Engineer: The residue that catches my eye on this target is K134, a lysine in a loop at the edge of the site. The target is a cupin domain-containing protein from Alphaproteobacteria, and the binder is an 81-residue minibinder. What faces that lysine at the start?
Target sequence: MSAHFRATAAIVFALSASAAVAQDKGYPLKTLLSARQSVVGEPLKYPATGDARVTAAIITLAPGASTIEHEHGVPLFAYMLDGELTVDYGARGKRVYKKGDAFMEAMAVPHAGTNTGNVPVRILAVYMGADGAKNTIPTGQ
Starting binder sequence: DDEDSLNFPDDMSIFEQIDRLRKITKRQMKKYKSPKHQEILEIALDAVDELEEFAKKHDDEEASENAVMLIKGSLRTVQNS

This is the structural model for those sequences.
Amino acid sequence: MSAHFRATAAIVFALSASAAVAQDKGYPLKTLLSARQSVVGEPLKYPATGDARVTAAIITLAPGASTIEHEHGVPLFAYMLDGELTVDYGARGKRVYKKGDAFMEAMAVPHAGTNTGNVPVRILAVYMGADGAKNTIPTGQ
Amino acid sequence: DDEDSLNFPDDMSIFEQIDRLRKITKRQMKKYKSPKHQEILEIALDAVDELEEFAKKHDDEEASENAVMLIKGSLRTVQNS
């Protein structure tokens, strides 16, 4: 109990120290994204009610695999770790995302992603959610 | 009706859904032998195992349902090929 408590406290201080080191200009900063809108022009808004619930996941899609068509009830930050993802936004067209691309995914615009490359797609997905909000909402096929 | 149906009853617990996904994935691995299908199915099976590990450690229905939907997408790609 005591050792785990002290380790937890050390983790909190490590996060604070990392921020201080970044301000010391000894470490490069690469901004991946700064956005007010989703990739399809929707204004970004954090959920207005409910306690915050952040979900971070790595999504893996084999070559040729597709997601179902869906929406997101919350803002979703996505960062391409590997591969080539083609997302079909319906009437708004298709977009291709590759390793190193960062984007705020469409929310109320239905979309489906397909791995159109030859290697597994890997995506860091961060759902900026809250209790009572749905991260993913199926809309059909 | 179809054992490989991805339309799960609304009252399935997450662990029942995991068991069903694993069984469907393994049946598809026996049925769809192409290298491309096997790659999709191996990744899907790994994802089922990772979801089970997550669900044992976390009581987070929203995150678990998200993972189920992604696994279903991959399995549906094979079924529709």

Analyst: Two binder glutamates on helix 3, E62 and E65, form salt bridges with K134, and binder D60 pairs with target R53. Between them and the far end of the site, binder I40, I43, M69 and L70 cover a largely nonpolar surface that includes target I59, A62, I68 and P138. Binder T77 sits at the far end, by target A65 and S66. All of this, structures and binding outcomes alike, comes from a structure prediction model; none of it has been measured.

Engineer: Take the mutation T77E, on helix 3. How does it compare with the starting design?

Analyst: It is a poorer predicted binder, so the start remains the best design so far. T77 rests against target A65, and its side chain hydrogen-bonds to the backbone of S66. E77 is not placed with confidence. Glutamate is larger and charged, which probably suits this small contact less well.

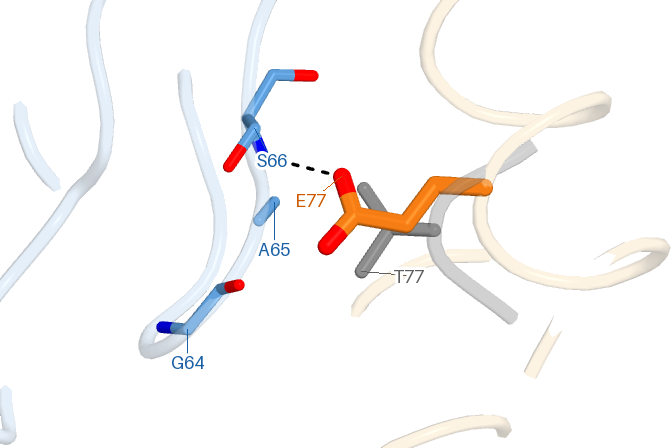
T77E in close-up, with the old side chain in gray, the new one in orange and target residues G64, A65 and S66 in blue. Dashes in these pictures mark polar contacts in a single prediction; some don't hold up in repeat predictions, and the text doesn't count them.

Engineer: And A47G, on helix 2?

Analyst: This mutation is predicted to be tolerated, with no real change, and the best design so far stays as it was. Neither A47 nor G47 has a steady contact with the target, which likely explains the small effect.

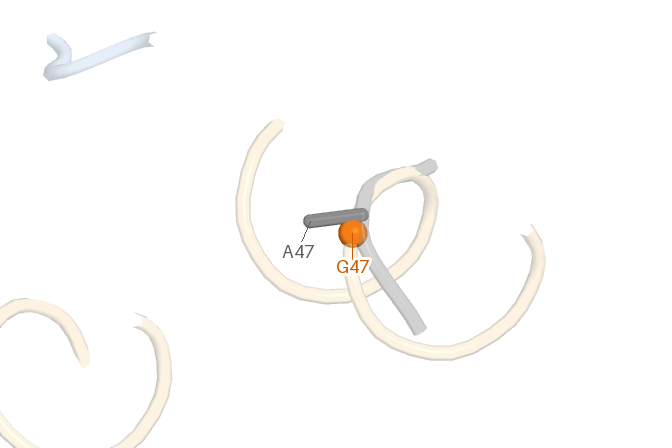
A47G in close-up, with no target residue close enough to be drawn.

Engineer: The next candidate combines E39S, D60Q, A63R and S74E. What happens?

Analyst: Together they are predicted to weaken binding, and the candidate is dropped. E39 lies against target P63, D60 holds R53 through a salt bridge, and A63 and S74 make only light contact. None of the four new side chains is placed reliably. Glutamine has no charge to offer R53, which may contribute, but the four effects can't be separated.

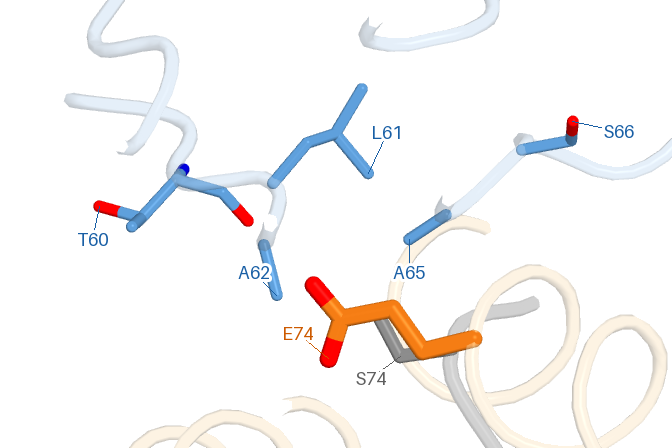
S74E in close-up, with target residues T60, L61, A62, A65 and S66.

Engineer: What about E65D, on helix 3?

Analyst: It comes out level in the prediction, and the best design so far is unchanged. E65 has a salt bridge with K134, while the shorter D65 keeps no steady contact. The loss seems affordable, perhaps because E62 also pairs with that lysine.

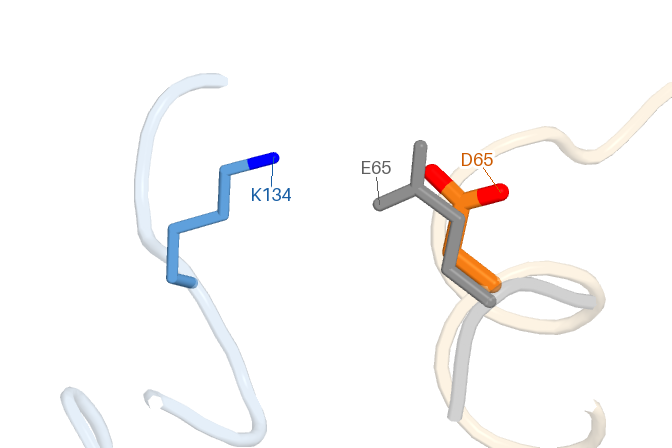
E65D in close-up, with target residue K134.

Engineer: S74L, also on helix 3?

Analyst: That one comes out behind in the prediction and is not kept. S74 only brushes target L61, A65 and S66, and L74 has no dependable position. Leucine is much bulkier than serine, so lack of room is a plausible reason.

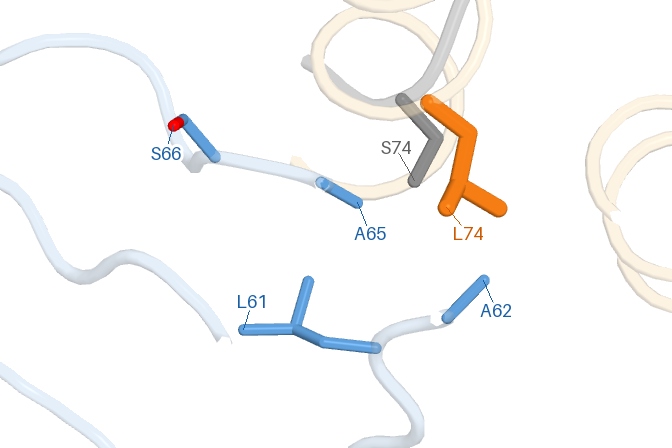
S74L in close-up, with target residues L61, A62, A65 and S66.

Engineer: Back to position 77, with T77M?

Analyst: T77M is predicted to be damaging, so T77 stays. Methionine can't replace the side-chain hydrogen bond to the backbone of S66, a likely part of the cost. The model is also unsure where M77 goes.

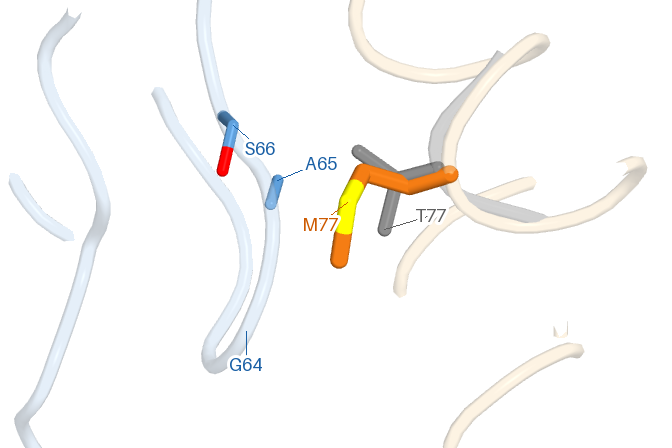
T77M in close-up, with target residues G64, A65 and S66.

Engineer: Now a group: D60E, E65T, M69Q and R76A.

Analyst: This candidate is a poorer predicted binder, and the best design so far still stands. The original residues supply salt bridges to R53 (D60) and K134 (E65), and contacts with I68, T136 and P138 (M69) and with I68 (R76). None of the replacements is confidently placed. Putting polar glutamine where methionine met a mostly nonpolar patch may hurt, though the group doesn't isolate it.

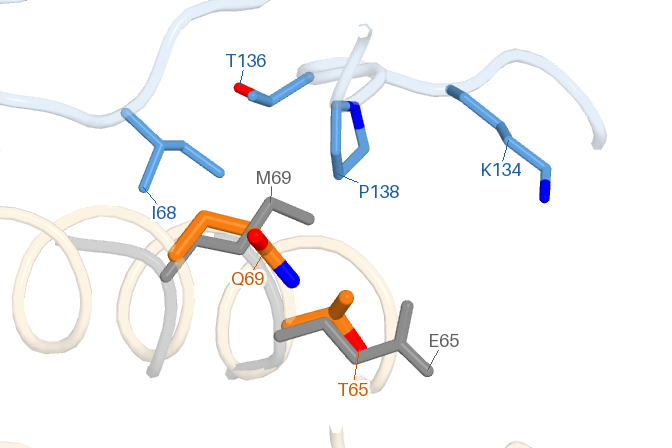
M69Q and E65T in close-up, with target residues I68, K134, T136 and P138.

Engineer: Another group: I40M, E62Y, M69N and R76I.

Analyst: Overall, these are predicted to be tolerated, with about the same result as the best design so far, which is kept. That is hard to explain from the contacts. I40 touches A62, E62 holds K134 and N135, and M69 and R76 both reach I68, yet none of the new side chains has a trustworthy position. Gains and losses may be offsetting each other.

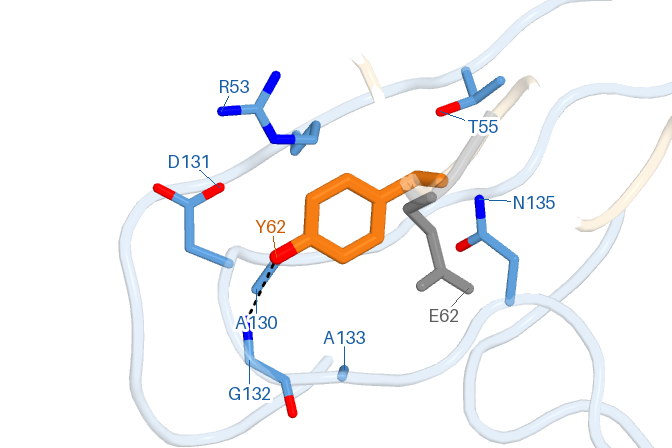
E62Y in close-up, with target residues R53, T55, A130, D131, G132, A133 and N135.

Engineer: E42K, on helix 2?

Analyst: No meaningful change is predicted, and the mutation is not carried forward. E42 has no steady contact with the target, so even a reversed charge probably has little to act on. The position of K42 is itself uncertain.

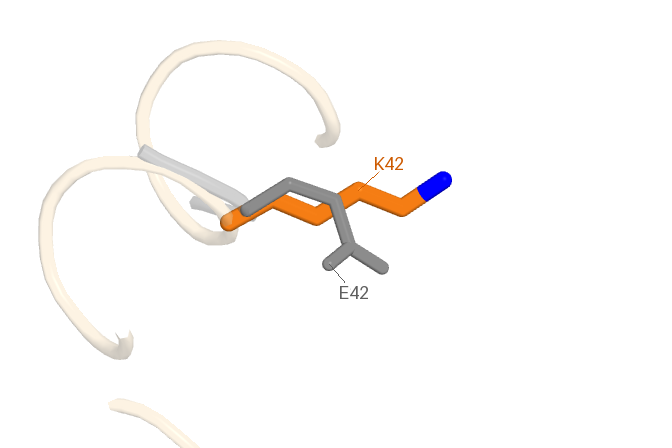
E42K in close-up, with no target residue close enough to be drawn.

Engineer: L70I, on helix 3?

Analyst: L70I is predicted to be advantageous, and it becomes the best design so far. Both side chains rest on target I59, so the listed contacts don't explain the gain. Isoleucine is the same size as leucine but branches closer to the backbone, and that shape may fit slightly better.

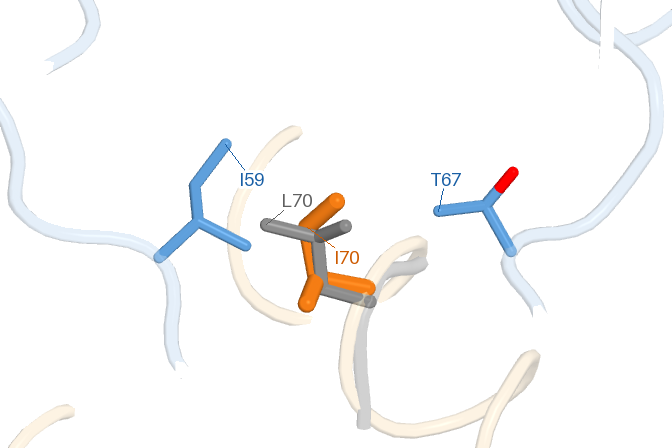
L70I in close-up, with target residues I59 and T67.

Engineer: With I70 in place, what does G73H do?

Analyst: It is predicted to weaken binding greatly, so the design with I70 is kept. G73 lies close to target S66, T67 and I68, touching them only lightly. Histidine adds a whole ring where glycine has no side chain, so crowding is the likely problem. H73 has no reliable placement.

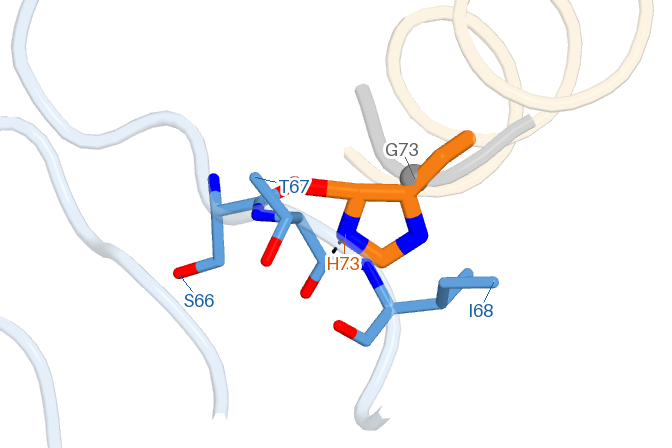
G73H in close-up, with target residues S66, T67 and I68.

Engineer: I40V, on helix 2?

Analyst: This candidate comes out behind in the prediction and is set aside. I40 sits on target A62, while V40 isn't confidently placed. Valine is nonpolar too but smaller, so it may fill the contact less well.

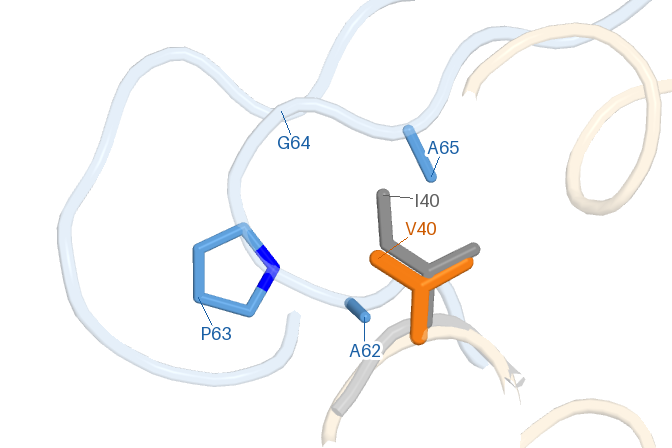
I40V in close-up, with target residues A62, P63, G64 and A65.

Engineer: And T77N?

Analyst: Binding is again predicted to weaken, and T77 is retained. Asparagine is polar and could in principle hydrogen-bond, but it lacks threonine's methyl group, which may matter beside A65. The pose of N77 is too uncertain to say more.

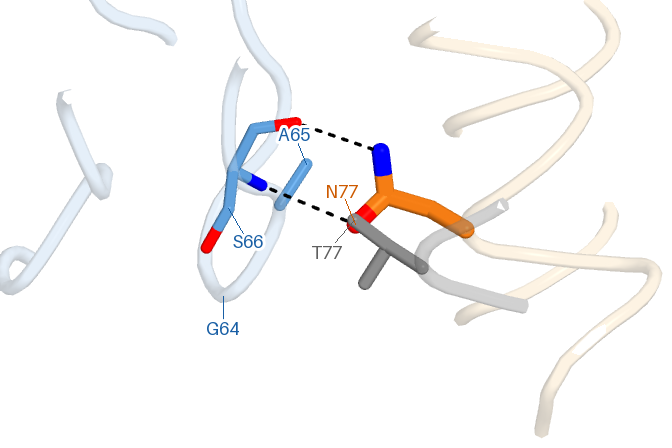
T77N in close-up, with target residues G64, A65 and S66.

Engineer: A combined candidate: E39D, D60V, G73D and R76Q.

Analyst: It is a far poorer predicted binder, and the best design so far doesn't change. E39 meets P63, D60 pairs with R53, and G73 and R76 lie near I68. All four replacements lack a confident position. Valine can't form the salt bridge to R53, and aspartate adds bulk and charge at the glycine; either could contribute, but neither is tested alone here.

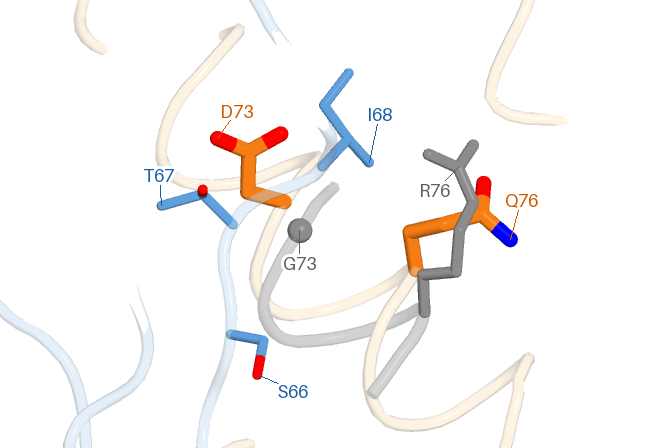
G73D and R76Q in close-up, with target residues S66, T67 and I68.

Engineer: M69F, on helix 3?

Analyst: M69F is predicted to strengthen binding by a large margin, and it is carried forward alongside I70. M69 already touches I68, T136 and P138. F69 keeps all three and adds H70. The broad aromatic ring probably covers this patch more fully.

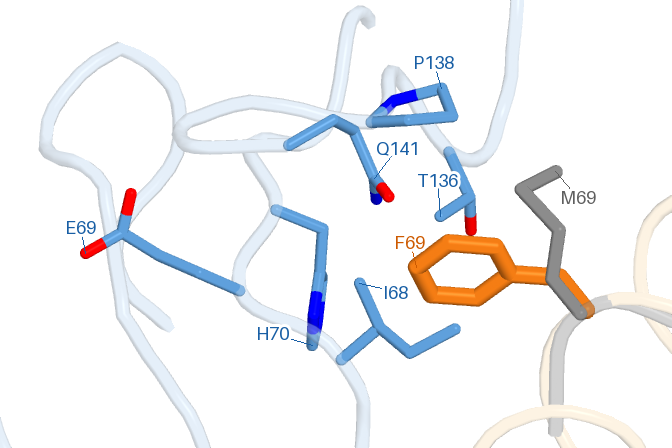
M69F in close-up, with target residues I68, E69, H70, T136, P138 and Q141.

Engineer: Next, I43V, E62K, F69V and R76Y together.

Analyst: The group is predicted to be strongly damaging, so F69 and I70 remain in the best design so far. V43 loses P120, V69 loses H70 and P138, and Y76 has no steady contact. K62 gives up the salt bridge with K134 and the hydrogen bond to N135, and the N66 hydrogen bond to Y127 goes as well. A positive charge near K134 and R53 is a likely liability, but the blame can't be divided.

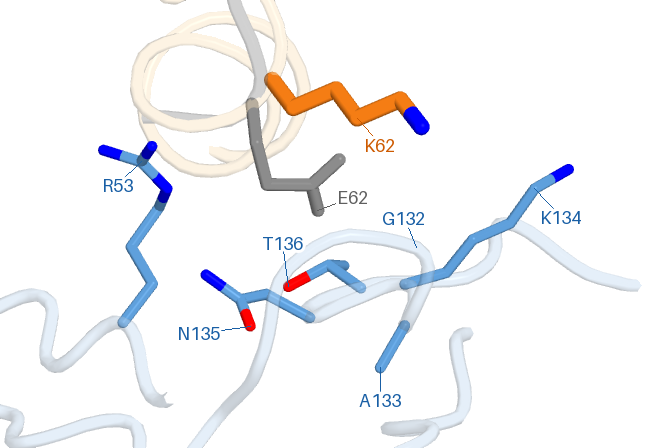
E62K in close-up, with target residues R53, G132, A133, K134, N135 and T136.

Engineer: And F15A, I43Y, N66D and S74A as a set?

Analyst: The set comes out ahead in the prediction and becomes the best design so far. Y43 keeps I43's contacts with T60, A62 and P120. D66 exchanges hydrogen bonds to Y127 and T136 for one to N135, while E62 moves its salt bridge from K134 to R53. A74 stays small, lightly touching S66, and position 15 has no steady contact before or after. The added negative charge near R53 and K134 may help, but no single mutation can claim the gain.

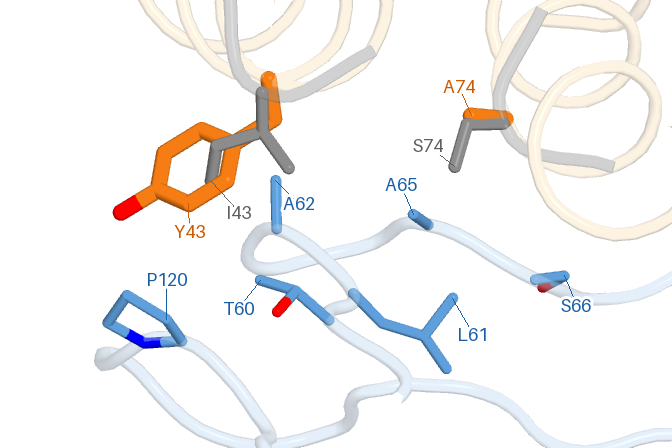
I43Y and S74A in close-up, with target residues T60, L61, A62, A65, S66 and P120.

Engineer: Which design is best overall?

Analyst: That last one, which carries F15A, I43Y, N66D, M69F, L70I and S74A. It is a far better predicted binder than the start.
Final binder sequence: DDEDSLNFPDDMSIAEQIDRLRKITKRQMKKYKSPKHQEILEYALDAVDELEEFAKKHDDEEASEDAVFIIKGALRTVQNS

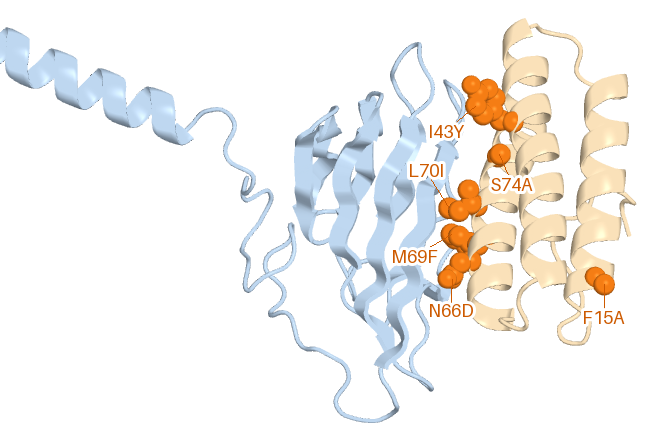
The whole final complex, with the target in pale blue, the binder in pale orange and the side chains that differ from the start shown as orange spheres.

Engineer: So what does this target want from a binder?

Analyst: The predictions favor a nonpolar core with acidic residues at one edge. The clearest lesson is position 69, where phenylalanine covers I68, H70, T136 and P138. Isoleucine at 70 suits I59, and isoleucine at 40 does better than valine against A62. At 43, a large side chain that reaches T60, A62 and P120 looks suitable, though tyrosine was only tried in a group.

At the charged edge, D60 and E62 both pair with R53 in the final model. Keeping acids there seems sensible, although changes at these positions were never tested alone, and one group that replaced E62 was tolerated. A salt bridge to K134 looks optional: E65D costs little, and the final interface shows no steady one.

At the far end, threonine at 77 is the safest choice, since glutamate, methionine and asparagine all come out behind. Keep 73 as glycine and 74 small, because histidine at 73 and leucine at 74 are each predicted to hurt. R76 reaches I68 and Q141 in the final model, but the evidence for it is mixed, as its replacements came only in groups. Above all, avoid bulk where the helix runs close to S66 and T67, and avoid positive charge facing R53 and K134, a caution that rests on one grouped candidate.